Nanobody mutations against a Streptomyces lipocalin-like protein

The site on this target, a lipocalin-like domain-containing protein from Streptomyces pathocidini, mixes nonpolar side chains with charges of both signs across strands, loops and a short helical stretch. The chemical problem was to cover such a surface without stranding polar groups away from water. All structures and outcomes here came from prediction, and none was measured.

Target sequence, possibly a single domain: MMVLSAAQLVGTWTLETVTVTRPGSTITLRNPDVSGMLCYSPDHHLLAMIRLSKAPPAAGSFPLPEFIAYAGCAAISGDQIECRVQIGSDRALVGSVQTRMAVLRDHQLHLSTSYMESEAVLTWRKAAS

Starting nanobody: EVQLVESGGGLVQPGGSLRLSCAASGRTDSIGQVGWFRQAPGKGRELVASISWSGDSTYYPDSVEGRFTISRDNAKRMVYLQMNSLRAEDTAVYYCAAEDYSNRPGEVDYWGQGTQVTVSS

Structure prediction before any mutation:
Amino acid sequence: MMVLSAAQLVGTWTLETVTVTRPGSTITLRNPDVSGMLCYSPDHHLLAMIRLSKAPPAAGSFPLPEFIAYAGCAAISGDQIECRVQIGSDRALVGSVQTRMAVLRDHQLHLSTSYMESEAVLTWRKAAS
Amino acid sequence: EVQLVESGGGLVQPGGSLRLSCAASGRTDSIGQVGWFRQAPGKGRELVASISWSGDSTYYPDSVEGRFTISRDNAKRMVYLQMNSLRAEDTAVYYCAAEDYSNRPGEVDYWGQGTQVTVSS
């Protein structure tokens, strides 16, 4: 079983897809409806910027934000990445800990988070140097 | 926990105006978006206005754009919905709602009890 290492994460990644799964609903966004960059530095800092196209919200829901950005110190523990946010696009992000389950598969980094019966998965590909 | 309490509903004539208020209390430091949904008889809850906690971003569906304005007062922990040029189809129970950033983006985590708005001659 391969465990994600810091060395594998180091570098710049570009966002390919965002998939949000809820009971009875799955939505996948890709270019040009989503774009993003993620950078993990050798000194263990993570920077993420994500732009989503504006769309009508799902029934009973708020709209997704058009722009999400945050940066902070990040650590890898097993299959999890934890980022202590120092700078963020929204005040509620600053001081929070953003935790993602991380799987590296087929040259893509899958970062996911789950809450109750919902899941969000972002797929990233390492940027060409 | 966050509690949301609406006020300002009532009966109004077509073309009239109402201002709804929502008081937020409790642990509000993780609140993302706040806004207003409405539910007419026999229909689901429909978003009519939202505003980010910072106040920089608002959203309105086409059905109310130009007629409804959402605003907020952080010092008083209040959210307002100014409804102008009201029409009979605006008749509904209006709910204050809030998103919690510790959860999924876009999900409503807190609902108020609702306030009735009736537009009738």

Numbering runs sequentially along each chain rather than by an antibody scheme. All mutations were in the nanobody, and each trial was made from and compared with the template, the best design up to that point.

Trial 1. Glutamate 107 in CDR3 was mutated to histidine. The starting design had no reliable pose, so the glutamate had no assignable partner. Predicted affinity stayed about level, and the template was kept. Replacing the acid with a largely neutral ring left the binding mode just as uncertain.

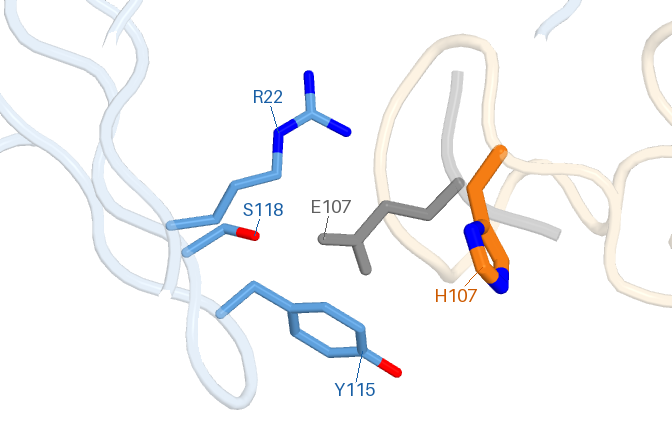
Glutamate 107 to histidine near target Arg22, Tyr115 and Ser118, with the old side chain gray, the new one orange and target residues blue. In every panel, a dashed line is a polar contact in that particular model; a bond that most other predictions lack is treated as absent in the text.

Trial 2. Serine 30 to tryptophan and glycine 35 to tryptophan in CDR1 were combined with glutamate 107 to leucine and aspartate 109 to leucine in CDR3. None had known contacts. The set was computed to be unfavorable and was dropped. The added hydrophobic bulk produced no dependable pose, leaving no contacts to explain the decline.

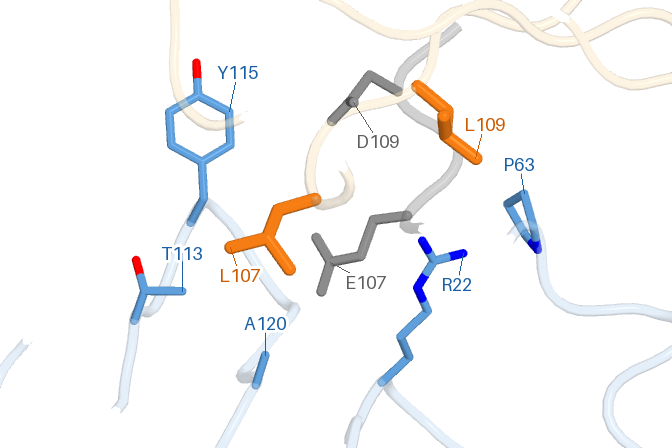
Glutamate 107 and aspartate 109 to leucine near target Arg22, Thr113 and Tyr115, with the old binder laid onto the new pose.

Trial 3. The mutations were serine 52 to arginine in CDR2 and aspartate 109 to glutamate in CDR3, again with no established partners. Predicted affinity rose sharply, and this design became the template. A credible pose emerged, in which Arg52 formed a salt bridge with target Asp90 while Glu109 hydrogen-bonded to and lay against target Tyr115. The longer side chains plausibly anchored two separate parts of the site, although their contributions were not tested separately.

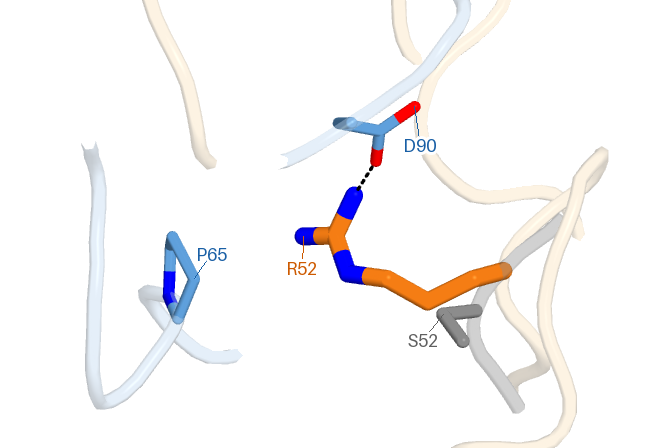
Serine 52 to arginine with target Pro65 and Asp90.

Trial 4. Glycine 32 to histidine and glutamine 33 to tyrosine in CDR1 accompanied glycine 106 to valine and glutamate 109 to tyrosine in CDR3. Gly32 had grazed target Asp90 and Ala92, and Gln33 had rested on target Phe62 and Pro63, bonding to the latter's backbone. Gly106 had shared a backbone hydrogen bond with Phe62, and Glu109 had held Tyr115. The variant was far inferior by the score and was discarded. His32 met target Pro65 and Asp90, and Tyr33 kept the packing but lost the bond. Val106 moved to the target's Thr113–Ala120 stretch and Tyr109 to its Ser61 and Phe62. This exchange of partners suggested that CDR3 had been displaced.

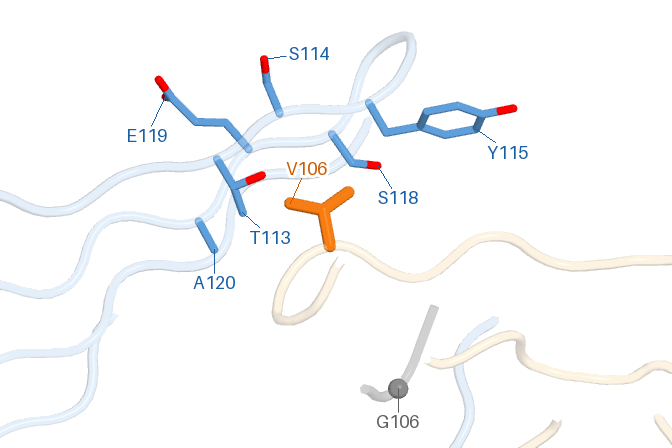
Glycine 106 to valine near target Thr113, Tyr115 and Ala120, with the old binder laid onto the new pose.

Trial 5. Asparagine 103, which lay against target Tyr115 from CDR3, was mutated to leucine. The computed effect was negligible, so the template stood. Leu103 found no lasting partner, and hydrogen bonds from binder Ser54 to target Asp90 and binder Arg104 to target Ser118 disappeared. Arg104 also left the like-charged target Arg22, which may have offset those losses.

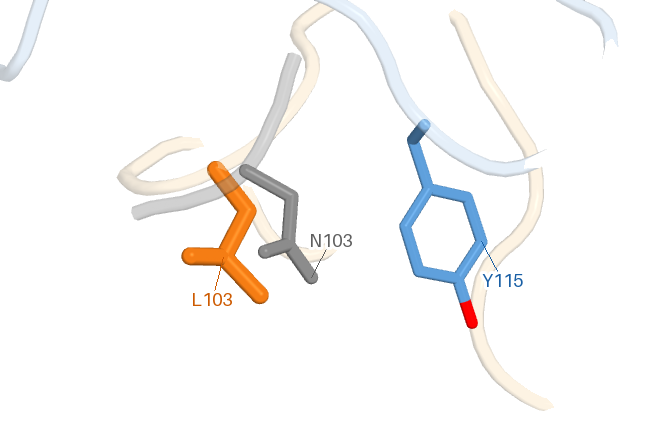
Asparagine 103 to leucine with target Tyr115.

Trial 6. Glycine 32 to glutamate, serine 54 to threonine in CDR2, arginine 104 to serine in CDR3 and glycine 106 to histidine were made together. Gly32 had brushed target Asp90 and Ala92, Ser54 had bonded to target Asp90 and the Arg91 backbone, and Gly106 to the Phe62 backbone. Arg104 had touched target Tyr115, Ser118 and Ala120. The combination was predicted to diminish binding and was not kept. The pose shifted: Glu32 formed a salt bridge with Arg91, Thr54 lost its hydrogen bonds, Ser104 lay on Tyr115, and His106 kept its bond while reaching target Pro65. The new ion pair apparently did not repay the disruption, which included binder Gln33 leaving target Pro63.

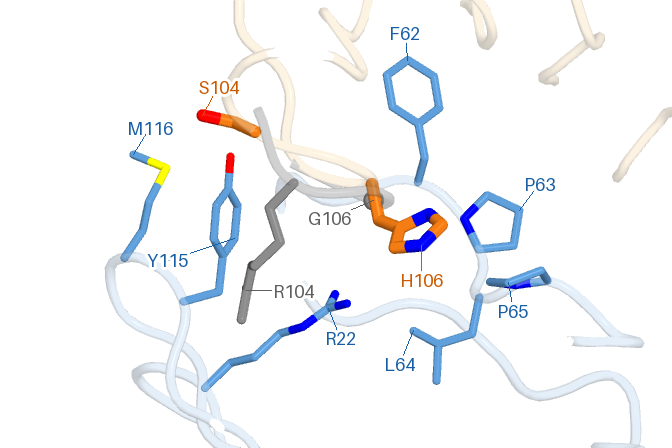
Arginine 104 to serine and glycine 106 to histidine near target Arg22, Phe62, Pro65 and Tyr115, with the old binder laid onto the new pose.

Trial 7. Glycine 32 to histidine was tested alone, at the position that skimmed target Asp90 and Ala92. Predicted affinity fell steeply, and the mutation was rejected. No reliable pose remained. The position probably needed glycine's small size or backbone freedom, which fitted the declines in trials 4 and 6 as well.

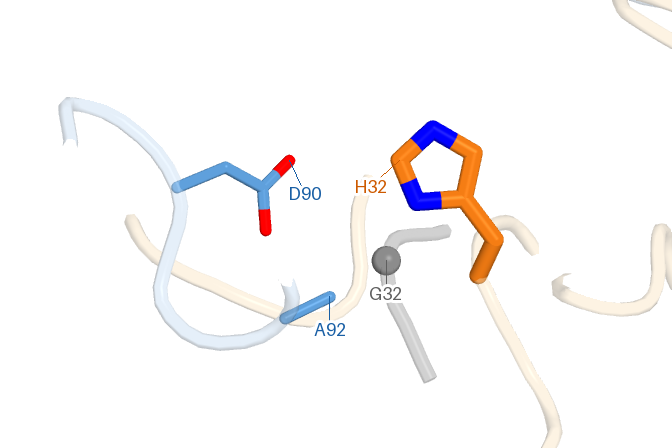
Glycine 32 to histidine with target Asp90 and Ala92.

Trial 8. Glycine 106, the backbone partner of target Phe62, was mutated to aspartate. The design was about equal by the score, and the template was unchanged. Asp106 kept the backbone bond, touched target Leu64 and formed a salt bridge with target Arg22, while binder Ala97 lost Phe62. The ion pair may only have covered the cost of fitting in and desolvating a side chain.

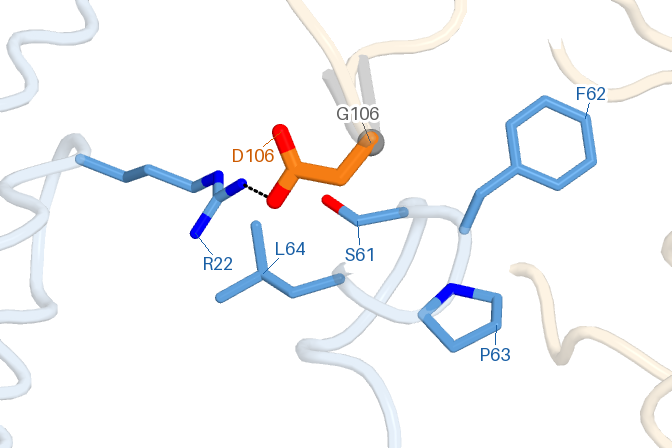
Glycine 106 to aspartate with target Arg22, Phe62 and Leu64.

Trial 9. CDR3 received glutamate 99 to tryptophan, tyrosine 101 to asparagine, glutamate 107 to lysine and glutamate 109 to tyrosine. Glu99 had lain on target Phe62, and Tyr101 on target Asp90, Ala92 and Leu93. Glu107 had paired with target Arg22 and bonded to Ser118, and both it and Glu109 had touched Tyr115. The set was computed to be strongly unfavorable and was abandoned. The pose became indeterminate. Removing an aromatic ring and reversing a charge beside Arg22 were plausible causes, but neither was isolated.

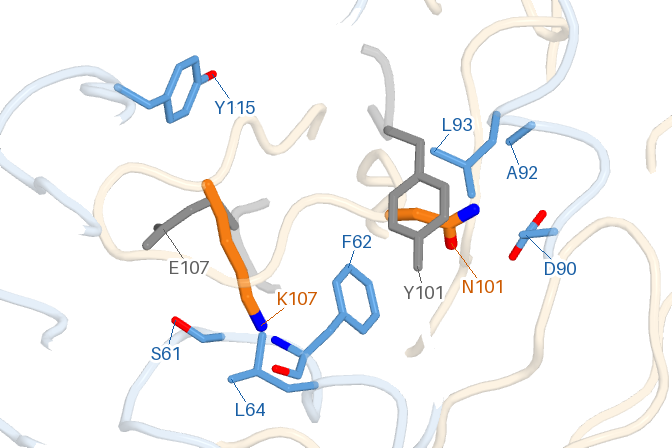
Tyrosine 101 to asparagine and glutamate 107 to lysine near target Phe62, Asp90, Leu93 and Tyr115, with the variant laid onto the earlier design's pose.

Trial 10. Glycine 106, still bonded to the backbone of target Phe62, was mutated to glutamine. Predicted affinity fell, and glycine stayed. Gln106 preserved the bond and leaned on target Phe62 and Leu64, but binder Leu47, Ala97 and Tyr101 lost contact with target Pro57, Phe62 and Asp90, respectively. A side chain here seemed to disturb nearby packing, and glutamine lacked aspartate's compensating charge.

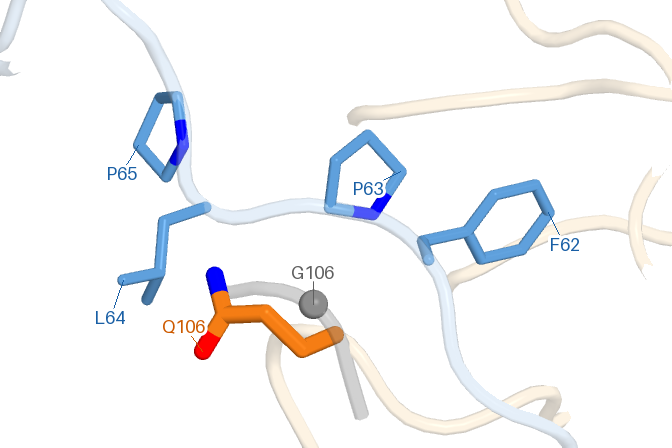
Glycine 106 to glutamine with target Phe62, Pro63, Leu64 and Pro65.

Trial 11. Arginine 104 was mutated to phenylalanine. The arginine had rested on target Tyr115 and Ala120 and bonded to Ser118, but sat close to target Arg22. The mutation was predicted to boost binding and entered the template. Phe104 spread across target Thr113, Ser114, Tyr115, Ser118, Glu119 and Ala120. A flat, neutral ring probably covered this surface better while removing the repulsion, outweighing lost hydrogen bonds that included binder Ser54's to target Asp90.

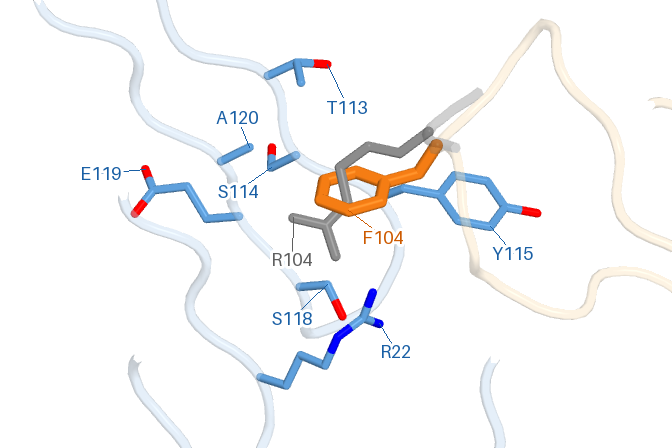
Arginine 104 to phenylalanine with target Arg22, Thr113, Tyr115 and Ala120.

Trial 12. Proline 105 in CDR3, only lightly in contact with target Arg22, Leu64 and Pro65, was mutated to glycine. The result was superior by the score and became the template. The Gly105 backbone hydrogen-bonded to Arg22. Binder Phe104 left target Thr113 and Tyr115, binder Ser102 took up Tyr115, and binder Tyr59 reached target Pro56. Removing proline's constraint likely let the loop settle into a better fit.

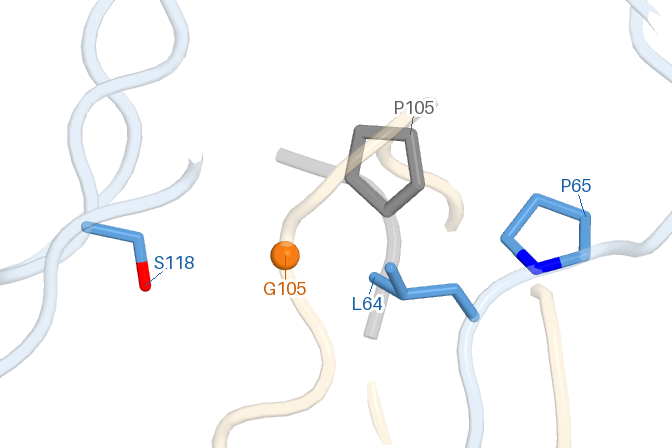
Proline 105 to glycine with target Leu64, Pro65 and Ser118.

Trial 13. Glutamine 33 to glutamate, serine 54 to aspartate, glutamate 99 to lysine and asparagine 103 to isoleucine were combined. Gln33 and Glu99 had touched target Phe62, with Gln33 also bonding to the Pro63 backbone. Ser54 had bonded to the backbone of target Arg91, and Asn103 had contacted target Ile68 and bonded to Gln98. Predicted affinity rose, and all four were carried forward. Glu33 and Lys99 stayed on Phe62, Asp54 lay against Arg91 without a salt bridge, and Ile103 settled on target Ile68 and Leu93. Binder Tyr101 gained a hydrogen bond to target Asp90, while Gly105 lost its bond to Arg22. Nonpolar packing by Ile103 may have helped, but the credit belonged to the set.

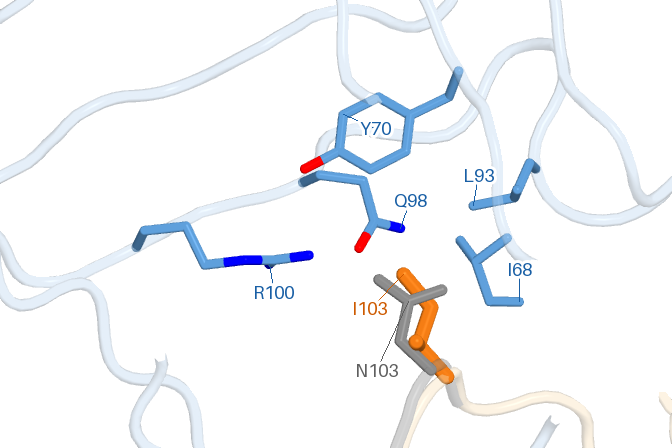
Asparagine 103 to isoleucine with target Ile68, Leu93 and Gln98.

Trial 14. Glycine 35 to proline, serine 57 to threonine and tyrosine 59 to leucine (both CDR2), and glycine 106 to serine were introduced. Gly35 had grazed target Phe62, Gly106 had bonded to its backbone, Ser57 had lacked a regular partner, and Tyr59 had covered target Lys54, Pro57 and Pro63. These mutations were predicted to diminish binding greatly and were dropped. No trustworthy pose survived. Proline may have distorted the strand at position 35, though the cause could not be assigned.

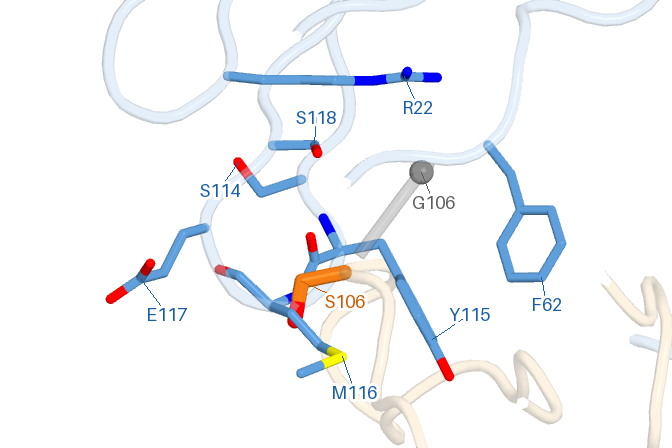
Glycine 106 to serine near target Arg22, Phe62 and Tyr115, with the variant laid onto the earlier design's pose.

Trial 15. Arginine 52 to tryptophan came with isoleucine 103 to phenylalanine, glycine 106 to aspartate and glutamate 109 to tyrosine. The old residues had engaged, respectively, target Asp90, Ile68 and Leu93, the Phe62 backbone, and Tyr115 and Met116. The variant was computed to be highly unfavorable, and the template remained. Trp52 touched only target Ala92 and Tyr109 only Met116, while Phe103 added Ala92 and Asp106 again paired with target Arg22. Losing both polar anchors from trial 3 was the likeliest explanation.

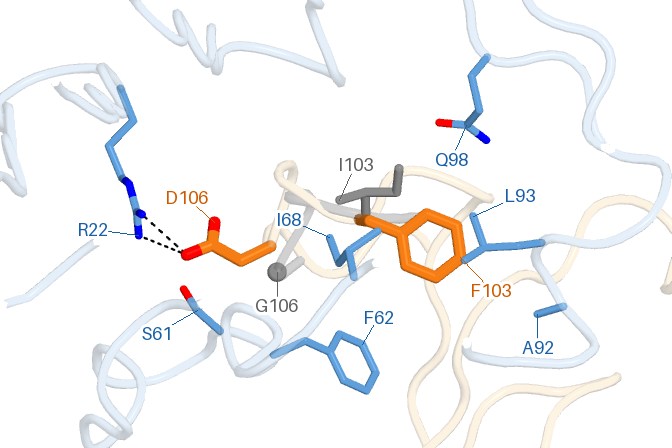
Isoleucine 103 to phenylalanine and glycine 106 to aspartate with target Arg22, Phe62, Ile68 and Leu93.

Trial 16. Tyrosine 59, lying across target Lys54, Pro57 and Pro63, was mutated to alanine. The design was inferior by the score, so tyrosine was retained. Ala59 scarcely reached Pro63, and binder Leu47 lost target Phe62, although the binder's Tyr60 backbone gained a bond to Lys54. Aromatic rings stack well on prolines, and a methyl group probably could not replace that coverage.

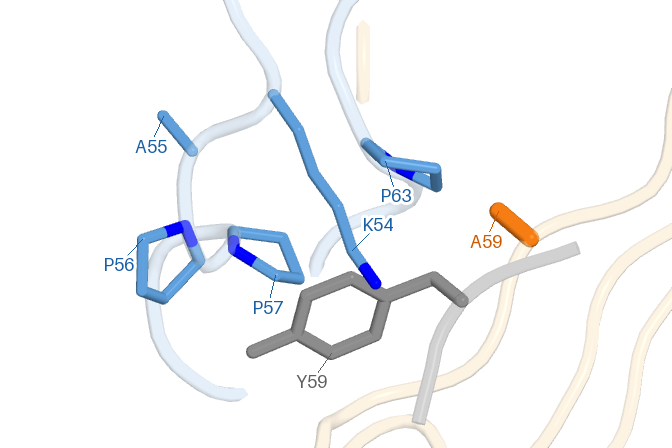
Tyrosine 59 to alanine with target Lys54, Pro57 and Pro63.

The best design overall came from trial 13. It had a confidently modelled interface and was far superior to the start by the score.

Final nanobody: EVQLVESGGGLVQPGGSLRLSCAASGRTDSIGEVGWFRQAPGKGRELVASIRWDGDSTYYPDSVEGRFTISRDNAKRMVYLQMNSLRAEDTAVYYCAAKDYSIFGGEVEYWGQGTQVTVSS

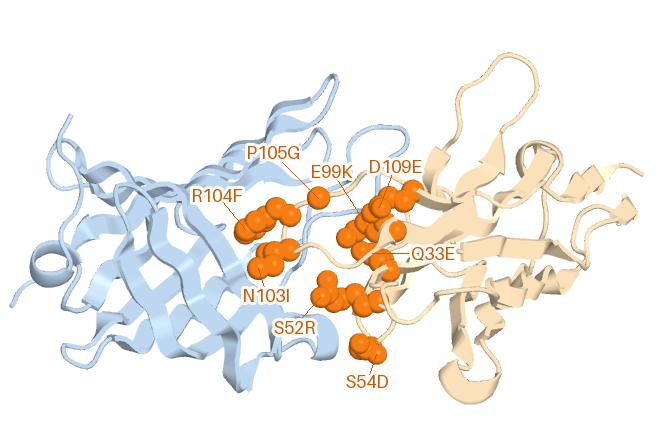
The final complex, with the target pale blue, the binder pale orange and side chains that differ from the start as orange spheres.

The predictions favored a binder that surrounded target Phe62, using framework Phe37 and Leu47 along with Glu33, Ser50, Lys99 and Val108, and bonded to its backbone through Gly106. They favored a long cation at binder position 52 for target Asp90 and a hydrogen-bonding glutamate at 109 for target Tyr115, although these two were only introduced together. The binder's aromatic and nonpolar side chains supplied much of the rest: Tyr59 on the target's prolines, Tyr101 on its Asp90, Ala92 and Leu93, Ile103 on its Ile68 and Leu93, and Phe104 on its Pro65, Ala120 and Leu122.

Glycine was preferred at binder positions 32 and 105, and nothing tried improved on it at 106. The predictions argued against histidine at 32, a positive charge at 104 near target Arg22, shrinking Tyr59, and combinations that traded the polar anchors for aromatic bulk.